Biochemist: The target is a Sel1 repeat-containing protein from an unclassified Acidovorax: MTPVDAREEQAHEAWDAGDLPRAFQLFRSCAYEGLRSAMMNLGFFYDEGLGTPASKHLAKIWYRKARHAGDFVAANNLAILFRERHAHRSTFHWFRKAALDGDGDAWIELAKCHLKGTGTSLSAARARECLRRAMRSRFITPAGREEAQTLLRVQGVLQSLSYRRS

The starting nanobody, numbered sequentially, is: QVQLVESGGGLVQAGGSLRLSCVVSGSYGPINISGWYRQAPGKQRELVAAILSSGLTMYVDSVKGRFTISKDNAKKTVYLQMNSLKPEDTADYFCNLNTPGGDREEVWGQGTQVTVSS

Structural biologist: All structures and effects on binding here are computed predictions, not measurements.

Biochemist: The binder's Ser53, in CDR2, hydrogen-bonds to target Asn76, Asp103 and Asp105, while Gly102 in CDR3 grazes Phe139. What is the expected effect of S53D+G102L?

Structural biologist: Binding is expected to fall sharply, and no reliable pose emerges. An aspartate beside two target aspartates may be repelled, though the leucine could also be responsible.

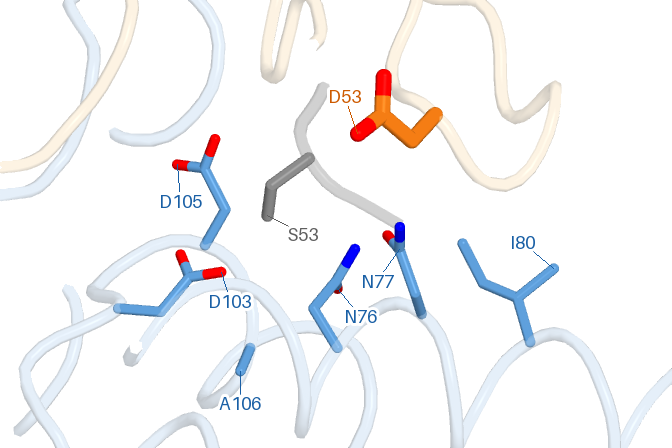
S53D on the earlier pose near target Asn76, Asp103 and Asp105, with the old side chain gray, the new one orange and target residues blue. Throughout, dashed lines are the polar contacts of just the one model drawn; some don't hold up in repeat predictions, and the text doesn't count them.

Biochemist: Ser27 in CDR1 rests against target His12, and Leu56 in CDR2 skims Glu109, Lys112 and Glu147. Is S27L+L56W a gain or a loss?

Structural biologist: A large predicted loss. Leu27 still meets His12, and Trp56 lies against Lys112 and hydrogen-bonds to Glu147. However, binder Ser53 loses its bonds to Asp103 and Asp105, so the added bulk may unsettle CDR2.

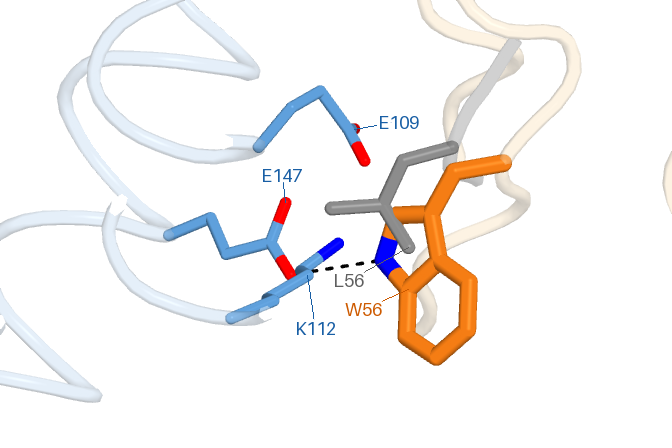
L56W with target Glu109, Lys112 and Glu147.

Biochemist: True or false: L56F alone, at that lightly touching CDR2 position, favors binding.

Structural biologist: True, in the model, and it becomes the best design so far. Phe56 only brushes target Glu109 and Lys112, so the contacts don't explain the gain.

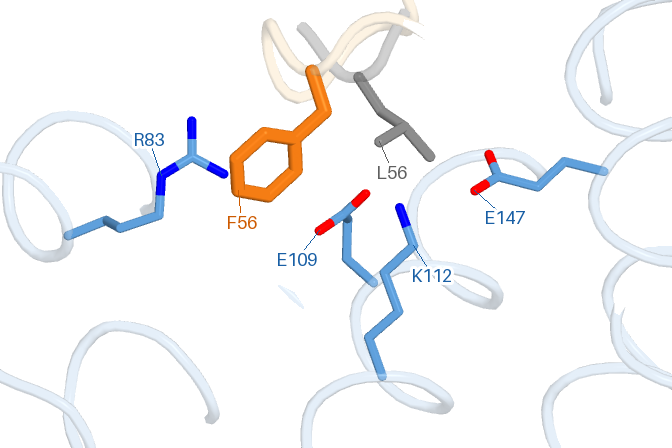
L56F with target Arg83, Glu109, Lys112 and Glu147.

Biochemist: In CDR1, Pro30 sits against target Phe44, and Ile33 against Thr141. Does adding P30I+I33V reduce binding?

Structural biologist: No, predicted binding rises greatly, and both substitutions carry forward with Phe56. Ile30 reaches Met40 as well as Phe44, while Val33 keeps Thr141. Binder Leu52, Met58 and Pro100 gain contacts with Glu147, Glu146 and Asp103 respectively, although Leu47 leaves Ala143 and Ser53 loses its Asp103 bond. Fuller coverage of the hydrophobic patch plausibly helps, but neither substitution is tested alone.

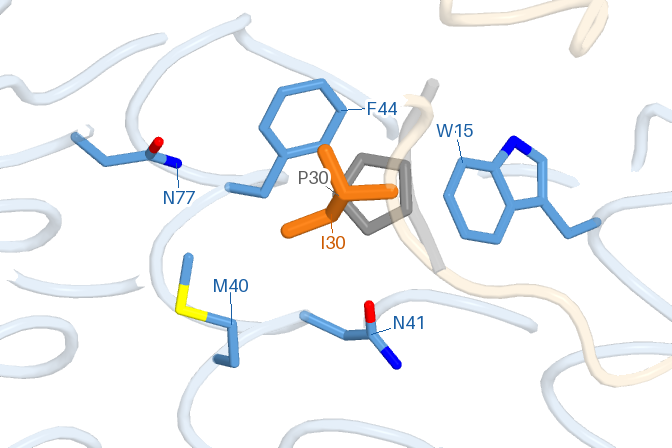
P30I with target Trp15, Met40, Asn41 and Phe44.

Biochemist: Gly101 in CDR3 makes a backbone-to-backbone hydrogen bond with target Phe139. What should G101A do?

Structural biologist: It is expected to diminish binding. Ala101 touches Phe72 instead, and binder Pro100 slips off Asp105. Glycine may permit a backbone shape that even a methyl group disturbs.

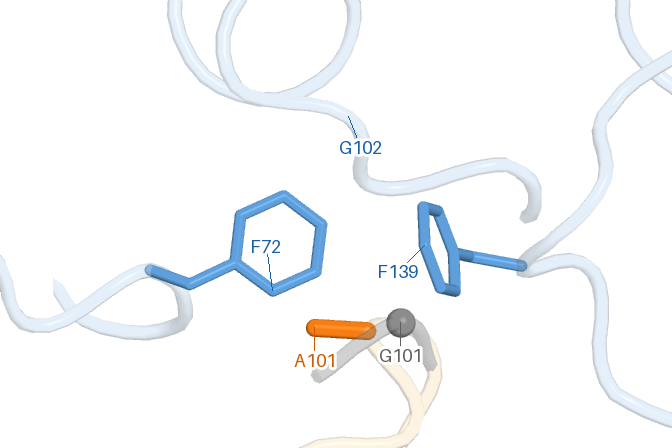
G101A with target Phe72, Gly102 and Phe139.

Biochemist: Nearby, binder Thr99 lightly touches target Val73 and Thr141. How does T99N fare?

Structural biologist: Seemingly a loss, going by the prediction. Asn99 grazes only Val73. The contacts explain little, though threonine's branched side chain might steady the loop.

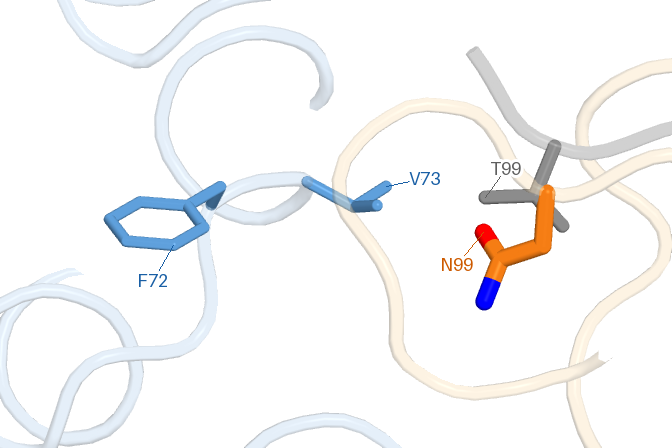
T99N with target Phe72 and Val73.

Biochemist: Asn32 in CDR1 skims target Val73. Ser54 in CDR2 hydrogen-bonds to Glu109 and, through backbone, to Arg83. True or false: N32R+S54R beats the best design so far.

Structural biologist: False; the model strongly disfavors it. Arg32 forms a salt bridge with Asp103. Arg54 pairs with target Asp47, Glu48 and Glu84, but approaches the target's positively charged Lys56. Binder Ser53 loses its Asn76 bond. The new salt bridges apparently cannot replace the original CDR2 fit, though either arginine could be at fault.

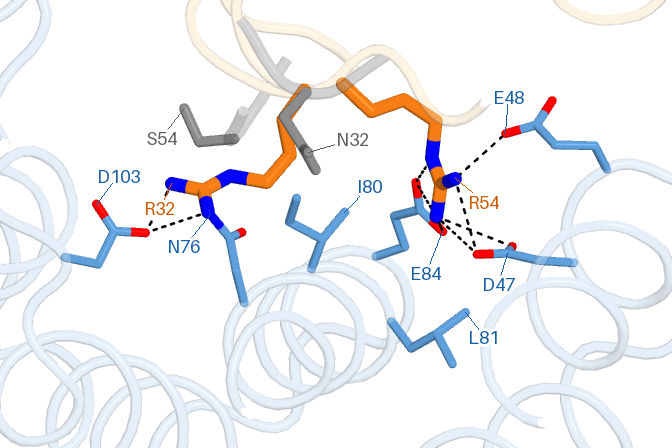
S54R and N32R, with the old binder laid onto the new pose, near target Asp47, Glu48, Glu84 and Asp103.

Biochemist: Gly26 in CDR1 has a backbone hydrogen bond to target Asp16. Does G26R weaken binding?

Structural biologist: Yes, predicted binding drops steeply. Arg26 forms a salt bridge with Glu9 in place of that bond, and binder Ser27 leaves His12. Glycine probably lets the loop lie close to this helix.

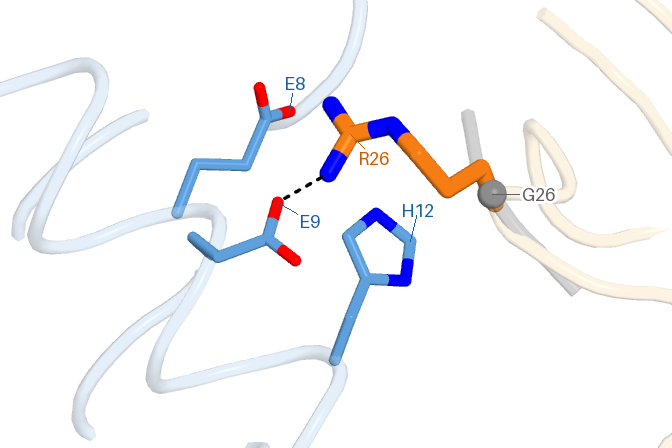
G26R, with the old binder laid onto the new pose, near target Glu8, Glu9 and His12.

Biochemist: What is expected from S27V, where the binder's serine rests on target His12?

Structural biologist: Much weaker predicted binding. Val27 hardly reaches His12, and binder Leu52, Met58 and Pro100 each lose a contact. A small polar residue seems to suit this loop better than a branched hydrophobic one.

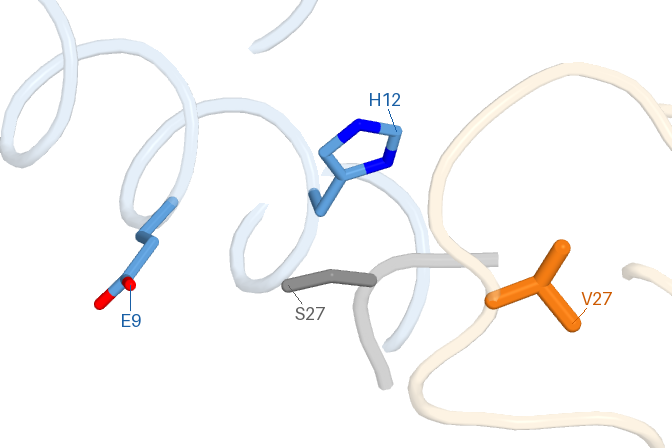
S27V with target Glu9 and His12.

Biochemist: Is S54F, replacing the binder serine that bonds to target Arg83 and Glu109, a gain or a loss?

Structural biologist: A heavy loss in the model. Phe54 keeps the Arg83 backbone bond and nestles among Asn76, Ala79, Ile80, Phe95, Ala106 and Glu109. Yet the Glu109 hydrogen bond goes, and binder Leu52 and Asn98 leave Glu147 and Thr141. Filling this site apparently costs both a polar bond and the fit elsewhere.

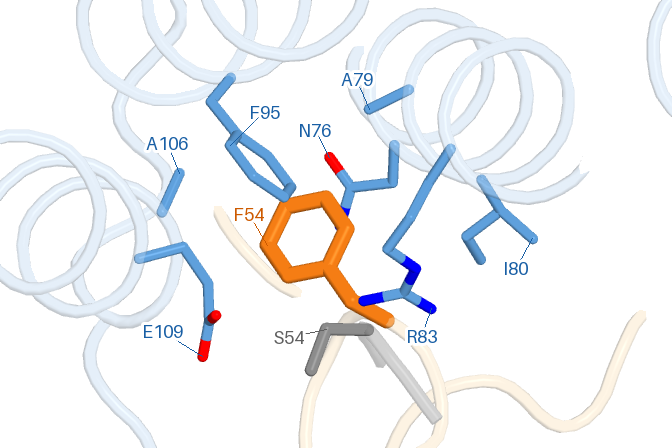
S54F with target Asn76, Ile80, Arg83, Phe95 and Glu109.

Biochemist: Leu52 in CDR2 lies against target Ala143 and Glu147, and Gly101 bonds to Phe139. True or false: L52I+G101L favors binding.

Structural biologist: False; it is predicted to be far worse. Ile52 finds no stable partner. Leu101 touches Phe72, Val73 and Asp103 instead of Phe139, while binder Pro100 loses Asp103 and Thr141. This echoes G101A, though the changed branching at position 52 may also hurt.

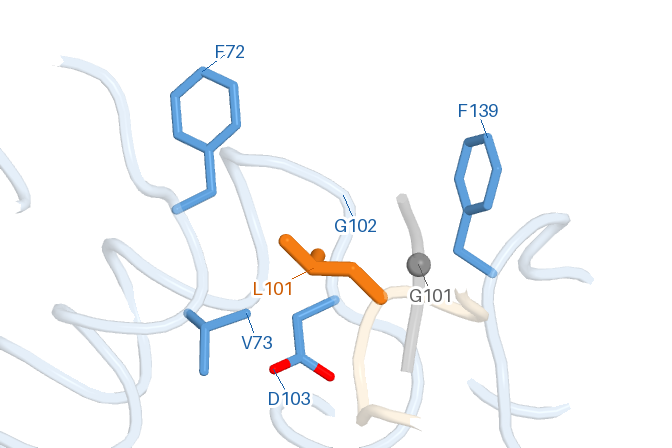
G101L with target Phe72, Val73, Asp103 and Phe139.

Biochemist: Gly29 in CDR1 brushes target His12, Trp15 and Asn41, and Ser54 holds Arg83 and Glu109. Does G29F+S54E reduce binding?

Structural biologist: Yes, greatly, according to the prediction, and the pose shifts. Phe29 meets Val73, and Glu54 forms a salt bridge with Lys116. CDR1 gains Asn77 and Ile80 but gives up Asp16, His12 and Met40. Either larger side chain could be displacing the binder.

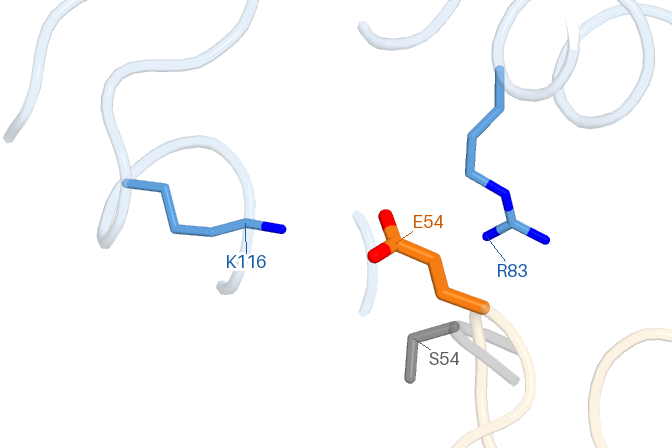
S54E, with the old binder laid onto the new pose, near target Arg83 and Lys116.

Biochemist: Pro100 in CDR3 sits against target Asp103, Asp105 and Thr141. What should P100D do?

Structural biologist: It is expected to weaken binding severely, leaving no dependable pose. It likely sacrifices proline's rigidity while putting a negative charge beside two others.

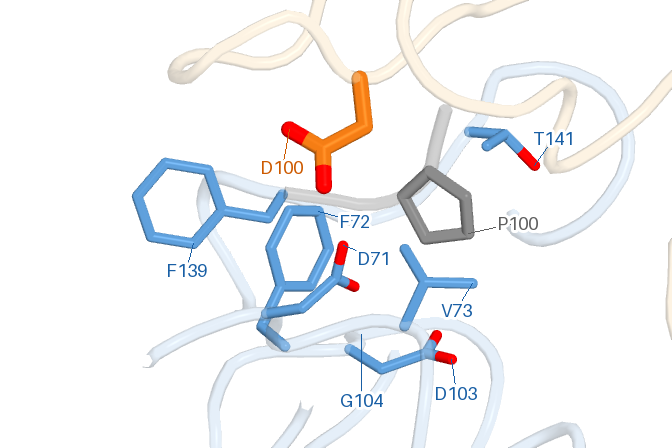
P100D on the earlier pose near target Val73, Asp103, Phe139 and Thr141.

Biochemist: Binder Gly26 and Ser27 meet target Asp16 and His12. Is G26R+S27H a gain or a loss?

Structural biologist: A large computed loss. Arg26 again pairs with Glu9, and His27 makes a backbone bond to His12, but binder Leu47, Leu52 and Met58 lose contacts at Glu146 and Glu147. The histidine seems unable to rescue G26R.

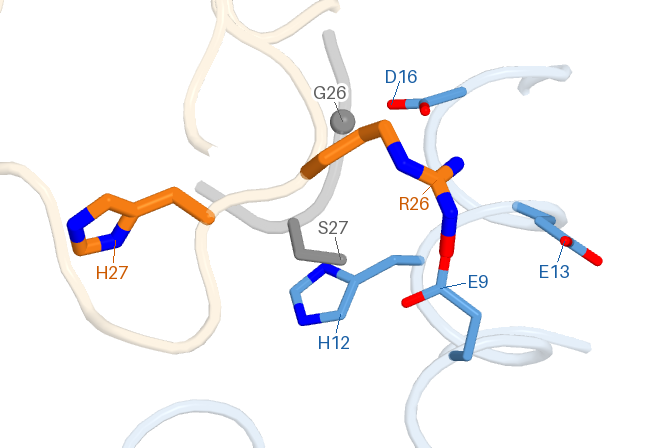
G26R and S27H with target Glu9, His12 and Asp16.

Biochemist: Binder Ile30 covers target Met40 and Phe44, and Pro100 meets Asp103, Asp105 and Thr141. True or false: I30S+P100G helps.

Structural biologist: False; predicted binding is far poorer, and the pose is uncertain. Both loops lose nonpolar surface and CDR3 probably loosens, but the effects cannot be separated.

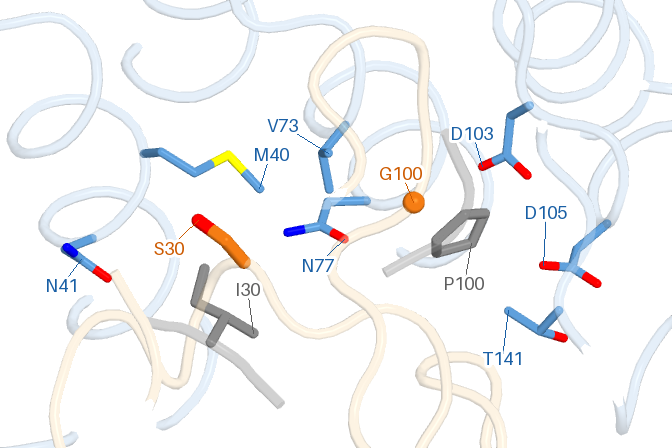
P100G and I30S with target Met40, Asp103, Asp105 and Thr141.

Biochemist: Does L52N, at the binder leucine touching target Ala143 and Glu147, reduce binding?

Structural biologist: Yes, by a wide predicted margin. Asn52 keeps Ala143 and hydrogen-bonds to Glu147, but binder Leu47, Met58 and Asn98 lose Glu146, Glu147 and Thr141 respectively. Leucine's nonpolar shape probably supports the neighboring contacts better.

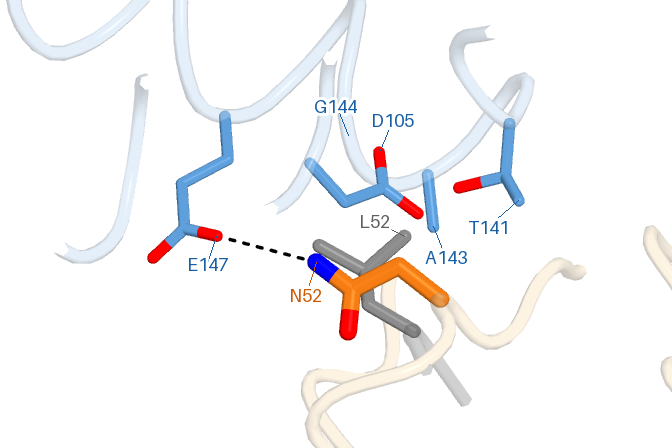
L52N with target Thr141, Ala143 and Glu147.

Biochemist: Which design is best overall?

Structural biologist: The one carrying P30I+I33V+L56F, predicted to bind far better than the start, with a confidently modelled interface: QVQLVESGGGLVQAGGSLRLSCVVSGSYGIINVSGWYRQAPGKQRELVAAILSSGFTMYVDSVKGRFTISKDNAKKTVYLQMNSLKPEDTADYFCNLNTPGGDREEVWGQGTQVTVSS

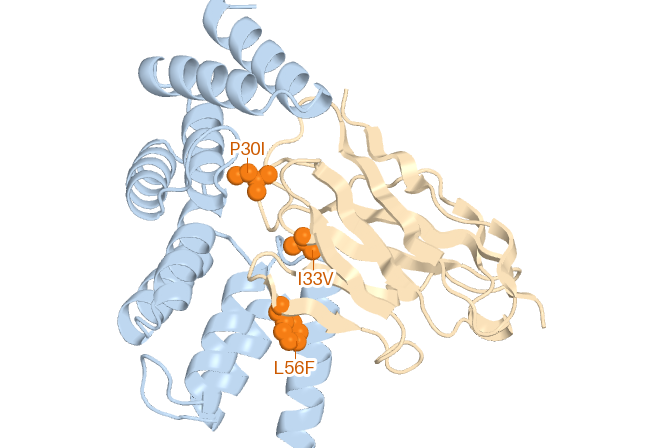
The whole final complex, with the target pale blue, the binder pale orange and side chains that differ from the start as orange spheres.

Biochemist: What does this target want from a binder?

Structural biologist: In CDR1, the predictions favor Gly26 and a small Ser27 against target Asp16 and His12, and hydrophobic Ile30 over Met40 and Phe44, together with Val33 on Thr141. Framework Asn73, Ala74 and Lys76 hold target Trp15, with Lys76 also pairing with Asp16, though these positions are never varied.

In CDR2, they favor Leu52 against Ala143 and Glu147, small polar serines at 53 and 54 bonding to Asn76, Arg83 and Glu109, and aromatic Phe56 beside Glu147. In CDR3, they favor Thr99, rigid Pro100 and a Gly101 that bonds to the backbone of target Phe139.

They argue against negative charge near target Asp103 and Asp105, bulk at binder positions 26, 27, 54 and 101, and new salt bridges that come at the cost of the existing fit.